# Design review: a minibinder against a Bacteroidota peptidase C51 protein

The target was a peptidase C51 domain-containing protein from Bacteroidota, and the sequence used may represent a single domain. Its site consisted largely of loops, with an exposed tyrosine, accessible backbone and several basic side chains.

Target sequence: MRQKVVGIYSAEIGVRERTGNNDGEKVEMYLKSCGLKKGQPWCAAFVTWTFQQAGVETVISAYSPSWFPAKKVIYTHGSKQNLIPVQADVFGIYFSSKGRIAHVGFIDQWAENSSFCITVEGNTNEAGSREGDGVYRKRRLKKQIYKVSRWI

Starting binder, 68 residues: DEPEEDIVEMIKNEIDNIKDEDLDLMILSIAYYFKRIGNKKKLNFFREVAKLKSADEKKSKLREFVKQ

A model of the two together, with the target as the first chain:
């Protein structure tokens, strides 16, 4: 199951929006998995779509905080009681400007002896890059990761 | 195994600080979840919340939902 999820989200690396307005055939397919049309933020829709393709029962939501119910959270930044994130776990990033988790994606690699992790994520908003208009495999500082939830 | 409890928890955590611009995204996402699991009563509730004109009205209805 985990490797199926990994294969699905990895195959989407390189998808790009058509015009930069949360649009394009693939982006709209992700949004449709959440009952939404183009123009909406789609990072959580990408996560939803990926689990649906894998046949994993999860929450279905384009609203990023939905992915972090207390029962599913295994890692919180600064917590004394964390499990180690693994491939295909779901991460969330807190945006002070929104007062909530506003970005979500997949942990692809979490080496314990590094300050960095590797992620696969859709629609990176203004998180410091205009290249957030697609599905990317990225290197991120672990301290940027606010929460990780486990669905598989 | 308790997805509605998770939705209630999420609303409680979000309601006081959610920005007006994000409120509809949350409501529509919840509505779609109930559509997918076939809960017509709650689907209709959240669809009606989404039609309200102001954020204050929407939040009032969401607070009613989580009190139950």
């Amino acid at each position: 199951m985990r490797q199926k999820v990994v294969g699905i989200y990895s195959a989407e690396i390189g998808v790009r929006e058509r015009t930069g307005n949360n649009d394009g055939e693939k982006v709209e397919m992700y949004l449709k998995s959440c009952g939404l049309k183009k123009g909406q933020p789609w990072c959580a829709a990408f996560v939803t779509w990926t689990f649906q393709q894998a046949g994993v029962e999860t929450v279905i939501s384009a609203y990023s905080p939905s992915w972090f119910p207390a029962k599913k959270v295994i890692y919180t930044h600064g917590s004394k009681q964390n499990l180690i994130p693994v491939q295909a776990d779901v991460f969330g990033i807190y945006f002070s400007s929104k007062g909530r988790i506003a970005h979500v994606g997949f942990i692809d690699q979490w080496a314990e002896n590094s300050s960095f992790c590797i992620t696969v994520e859709g629609n990176t908003n203004e998180a410091g890059s205009r290249e957030g208009d697609g599905v990317y495999r990225k290197r991120r500082l672990k301290k940027q990761i606010y929460k990780v939830s486990r669905w598989i | 195994d308790e997805p509605e409890e998770d939705i209630v928890e999420m609303i409680k955590n979000e309601i006081d600080n959610i920005k007006d611009e994000d409120l509809d995204l949350m409501i529509l996402s919840i509505a779609y979840y109930f559509k997918r699991i076939g809960n017509k009563k709650k689907l209709n509730f959240f669809r009606e919340v989404a039609k309200l004109k102001s954020a204050d009205e929407k939040k009032s209805k969401l607070r009613e939902f989580v009190k139950q």

The binder met this surface with two helices and their connecting loop. Each mutant was compared with the template, meaning the best design up to that point. All structures and binding outcomes described here were computed, and none came from an experiment.

## 1. Isoleucine in place of Ser29

Isoleucine in place of Ser29, in the binder's second helix, weakened predicted binding. Serine had rested against target Ser61, and isoleucine also reached Ala62. However, binder Met10, Ile18 and Asp22 lost packing against target Pro65, Tyr63 and Arg100, respectively, suggesting that the added bulk shifted the binder.

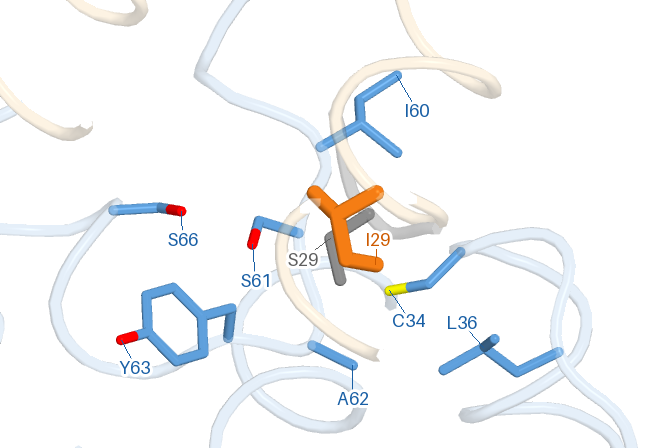
Binder Ser29 (gray) and its isoleucine replacement (orange), with target residues including Ser61, Ala62 and Tyr63 (blue). Throughout, dashed lines are the polar contacts of just the one model drawn; a bond that most other predictions lack is treated as absent in the text.

## 2. Asparagine in place of Pro3

Predicted binding was stronger with asparagine in place of Pro3, early in the first helix. Proline had made no lasting contact, and asparagine only grazed target Thr58 and Val59, so the contacts did not clearly explain the gain. This mutant became the template.

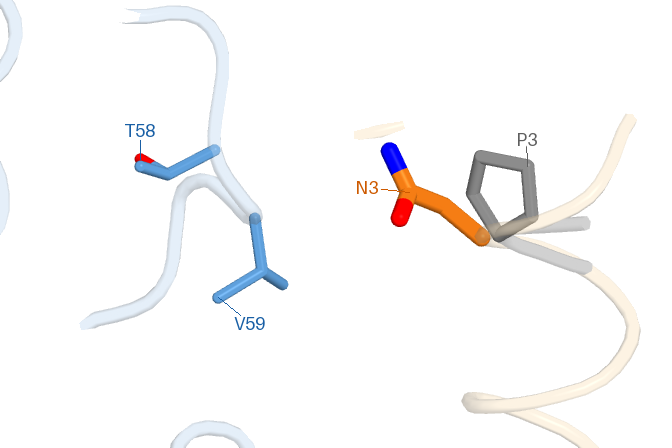
Asparagine in place of Pro3, beside target Thr58 and Val59.

## 3. Glutamine in place of Glu2

Glutamine in place of Glu2, in the N-terminal loop, left predicted binding about the same. The neutral amide still lay against target Lys71 but gave up the salt bridge, which apparently contributed little. The template kept glutamate.

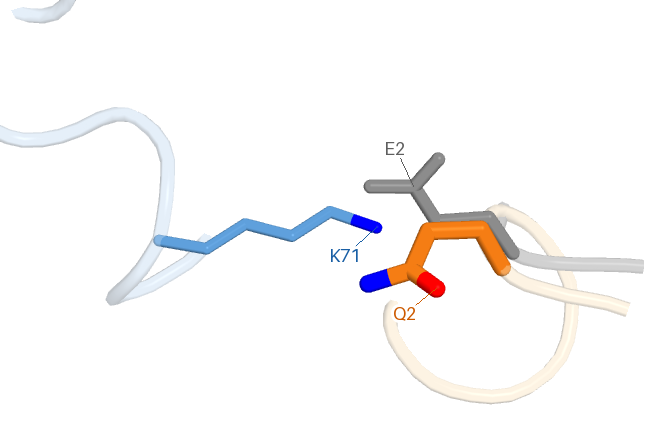
Glutamine in place of Glu2, beside target Lys71.

## 4. Valine in place of Ser29

With valine in place of Ser29, predicted binding was weaker. Valine kept serine's contact with target Ser61 and added Tyr63, but binder Met10, Ile18 and Asp22 lost the same packing as with isoleucine. Even a small branched side chain seemed too large here.

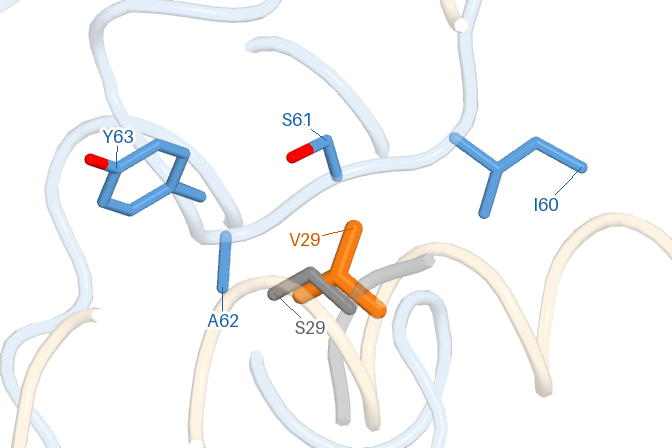
Valine in place of Ser29, with target Ile60 through Tyr63.

## 5. Leucine in place of Lys19

Leucine in place of Lys19, in the connecting loop, made no appreciable difference to predicted binding. Lysine had only skimmed target Ser97 and Lys98, whereas leucine settled against Lys98. That closer contact brought no evident benefit, and the substitution was not retained.

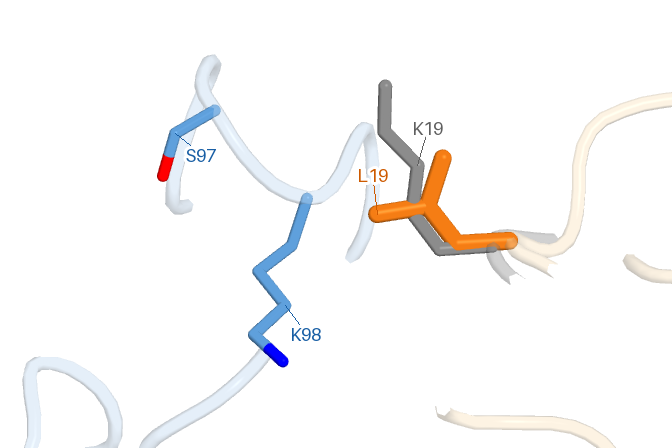
Leucine in place of Lys19, near target Ser97 and Lys98.

## 6. Tyrosine in place of Met26

Predicted binding was far weaker with tyrosine in place of Met26, in the second helix. Methionine had lain against target Tyr63, but the mutant could not be placed reliably on the target. A rigid ring may not have fitted where the flexible chain did.

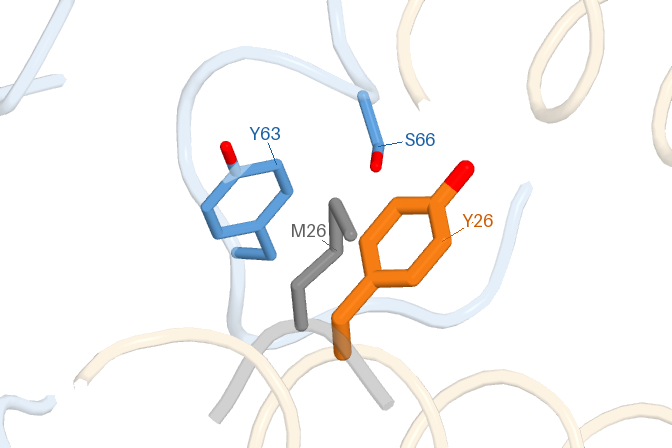
Tyrosine in place of Met26, with target Tyr63 and Ser66.

## 7. Arginine in place of Tyr32

Arginine in place of Tyr32, farther along the second helix, gave weaker predicted binding. Like tyrosine, it covered target Cys34, Gly35 and Ile60, though perhaps less snugly than a flat ring. Elsewhere, salt bridges formed to target Lys72, while those from binder Glu2 to target Lys71 and from binder Asp22 to target Lys98 disappeared.

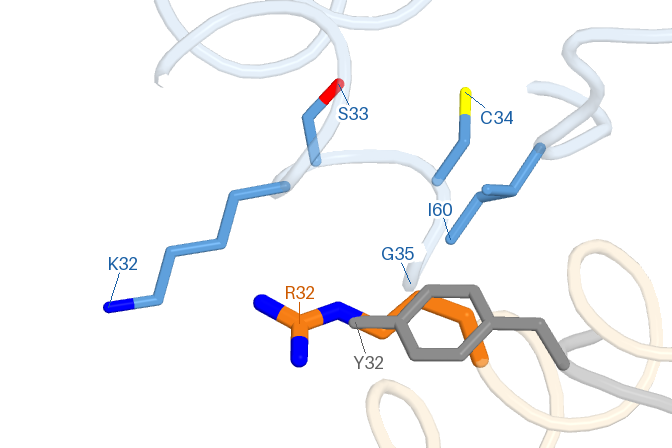
Arginine in place of Tyr32, near target Cys34, Gly35 and Ile60.

## 8. Alanine in place of Glu9

Predicted binding was essentially unchanged by alanine in place of Glu9, in the first helix. Glutamate had hydrogen-bonded to the backbone of target Ala70, and alanine made no persistent contact. The bond therefore looked dispensable, although the template kept glutamate.

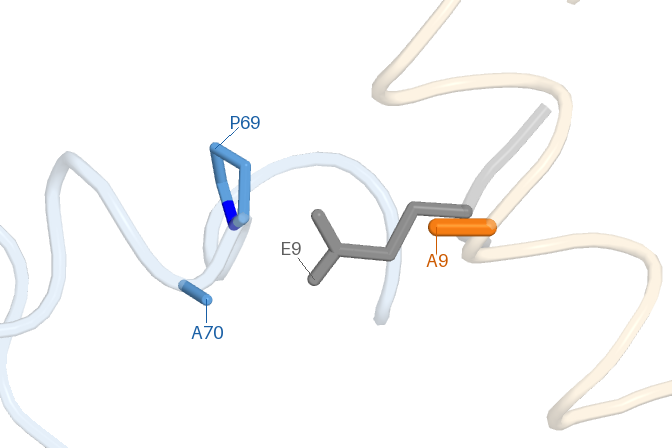
Alanine in place of Glu9, beside target Pro69 and Ala70.

## 9. Tyrosine in place of Met10

Tyrosine in place of Met10, also in the first helix, made predicted binding much weaker. Methionine had fitted against target Tyr63, Pro65 and Ser66, and tyrosine lost Pro65 from that set. The stiffer ring probably could not follow the contour of this patch.

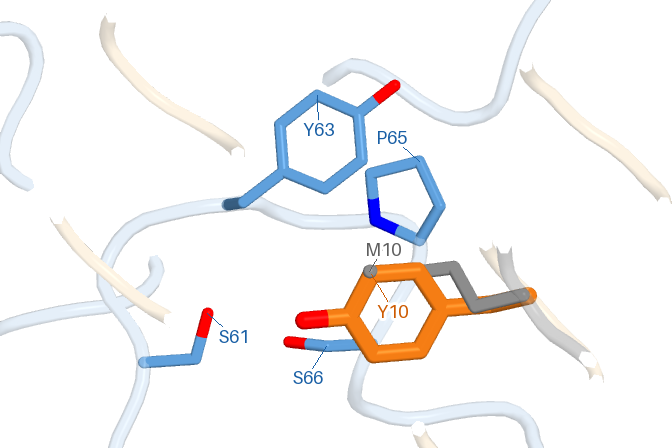
Tyrosine in place of Met10, with target Tyr63, Pro65 and Ser66.

## 10. Histidine in place of Tyr33

Histidine in place of Tyr33, in the second helix, strengthened predicted binding. Tyrosine had leaned on target Ile60, whereas histidine hydrogen-bonded to that residue's backbone and rested against Val59. Binder Asn3 also gained packing against target Val59, so the smaller polar ring plausibly allowed a closer fit to this loop. The template now carried both Asn3 and His33.

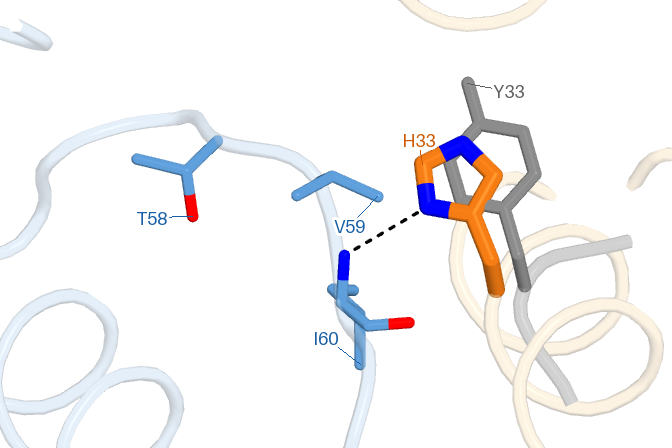
Histidine in place of Tyr33, beside target Thr58, Val59 and Ile60.

## 11. Phenylalanine in place of Glu9

Phenylalanine in place of Glu9 led to weaker predicted binding. It traded the hydrogen bond to target Ala70 for packing against Pro69 and Ala70, and binder Asp6 lost its salt bridge to target Lys71. Since alanine had been tolerated in the previous template, the ring's bulk was a likelier cause than the missing hydrogen bond.

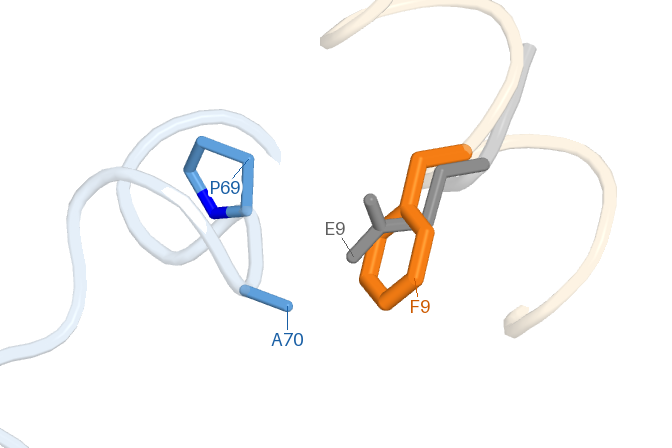
Phenylalanine in place of Glu9, near target Pro69 and Ala70.

## 12. Tyrosine in place of Met26

In the His33 template, tyrosine in place of Met26 again left predicted binding far weaker. Where methionine had contacted target Tyr63, the mutant yielded no trustworthy binding arrangement. The repeat supported a poor fit for tyrosine without revealing its structural cause.

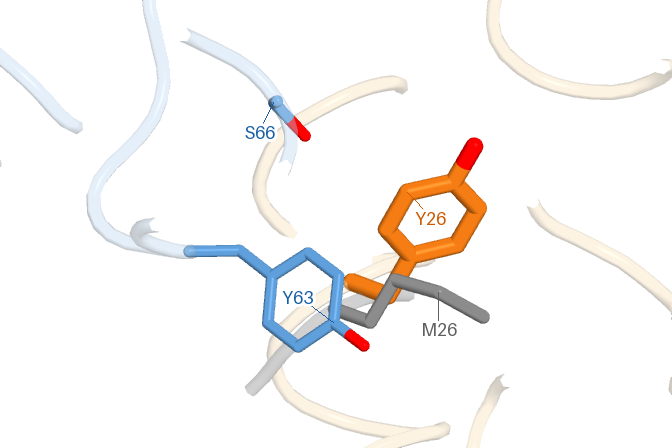
Tyrosine in place of Met26, alongside target Tyr63 and Ser66.

## 13. Leucine in place of Ser29

With leucine in place of Ser29, predicted binding became much weaker. In this template, serine both touched target Ser61 and hydrogen-bonded to the Ala62 backbone. Leucine exchanged those interactions for packing against target Cys34, Leu36, Ala62 and Tyr63. Although some contacts formed elsewhere, binder Asn3, Met10 and Ile18 lost packing. As with isoleucine and valine, a larger nonpolar group appeared to unseat the binder.

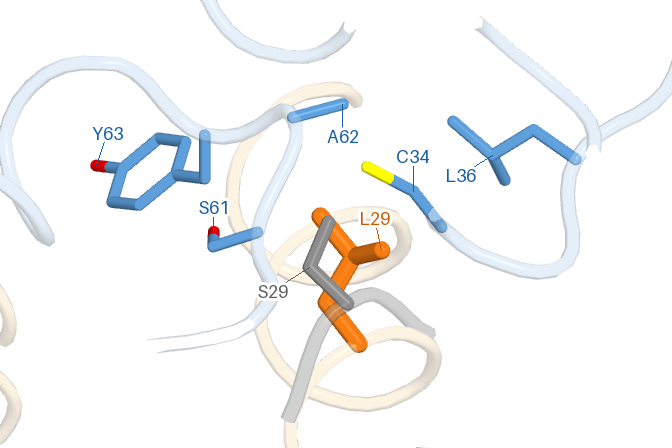
Leucine in place of Ser29, among target Cys34, Leu36, Ser61, Ala62 and Tyr63.

## 14. Tyrosine in place of Leu25

Predicted binding weakened with tyrosine in place of Leu25, in the second helix. Leucine had spanned target Pro41 and Tyr63. Tyrosine left Pro41, added Leu36, Ala62 and Glu126, and hydrogen-bonded to the Ala62 backbone. Binder Ser29 meanwhile lost its own bond to that backbone and its contact with target Ser61, suggesting that the ring displaced a better arrangement.

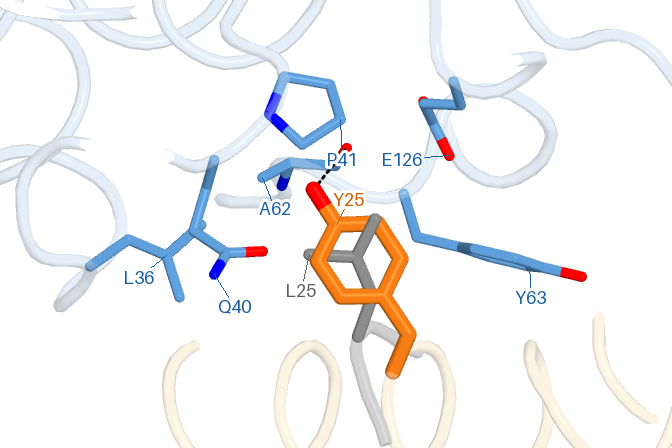
Tyrosine in place of Leu25, with target Leu36, Pro41, Ala62, Tyr63 and Glu126.

## 15. Alanine in place of Met10

Alanine in place of Met10 resulted in weaker predicted binding. The methyl group reached target Ser66 but no longer Tyr63 or Pro65. The first helix gained contacts elsewhere, while binder Glu21 and Asp22 lost their salt bridges to target Lys98. Taken with the tyrosine mutant, this implied that position 10 needed both reach and flexibility.

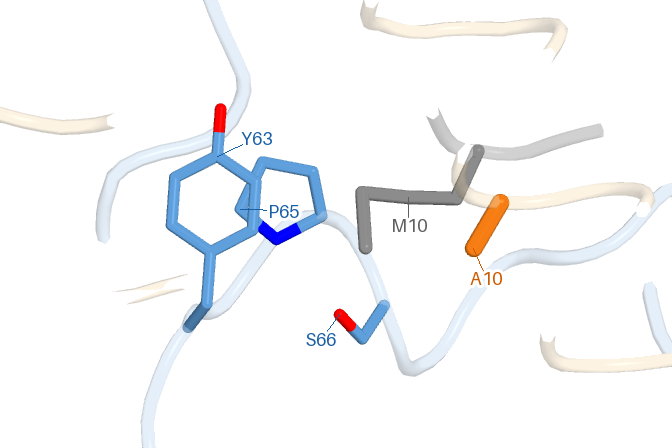
Alanine in place of Met10, near target Tyr63, Pro65 and Ser66.

## 16. Methionine in place of Leu28

Predicted binding held roughly steady with methionine in place of Leu28, in the second helix. The longer chain turned a glancing contact with target Leu36 into fuller packing, which apparently added little. The template retained leucine.

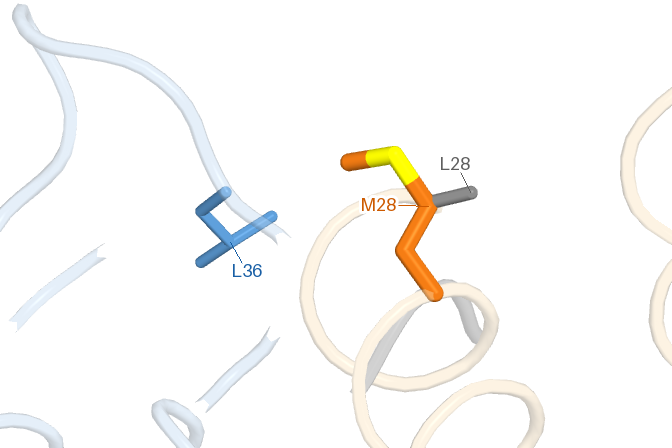
Methionine in place of Leu28, beside target Leu36.

## 17. Asparagine in place of Tyr32

Asparagine in place of Tyr32 produced far weaker predicted binding. A hydrogen bond to the backbone of target Cys34 replaced the ring's packing across Ser33, Cys34, Gly35 and Ile60. Binder Ser29 and His33 also lost their bonds to the target backbone, so the ring may have steadied its neighbours. Arginine, which preserved the packing in an earlier template, had cost less.

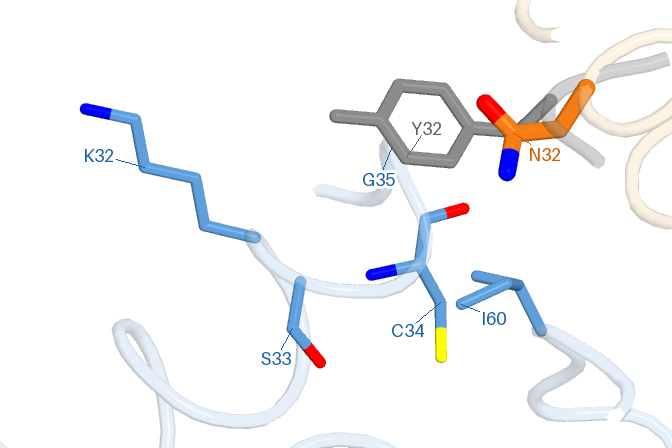
Asparagine in place of Tyr32, with target Ser33, Cys34, Gly35 and Ile60.

## The resulting design

The best design carried asparagine in place of Pro3 and histidine in place of Tyr33. Its predicted binding was far stronger than the starting binder's, and its interface was modelled with confidence.

Final sequence: DENEEDIVEMIKNEIDNIKDEDLDLMILSIAYHFKRIGNKKKLNFFREVAKLKSADEKKSKLREFVKQ

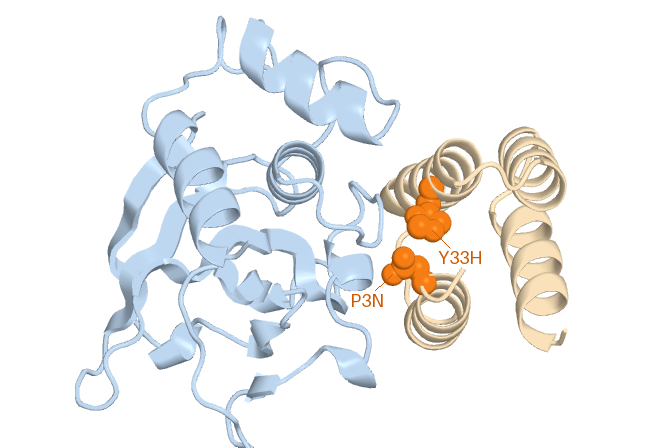
The final complex, with the target in pale blue, the binder in pale orange and the substituted side chains, Asn3 and His33, as orange spheres.

## What this target wanted from a binder

The predictions favored nonaromatic, hydrophobic side chains around target Tyr63, supplied by binder Met10, Ile18, Leu25 and Met26. They also favored a small serine at binder position 29 and a broad aromatic ring at 32. Compact polar groups suited positions 3 and 33, which in the final model hydrogen-bonded to the backbone of target Val59 and Ile60, respectively.

Acidic binder residues complemented the basic edges, with Glu5 and Asp6 near target Lys71 and Lys72, and Glu21 and Asp22 near target Lys98 and Arg100. Binder Glu14 hydrogen-bonded to target Tyr63. These acids, like Ile18, were never substituted, so their importance remained untested.

The predictions disfavored tyrosine at binder positions 10, 25 and 26, phenylalanine at 9, larger nonpolar groups at 29, alanine at 10, and arginine or asparagine at 32. Added packing at 19 or 28 made little difference, and bulk that gained local contacts often disturbed the fit elsewhere.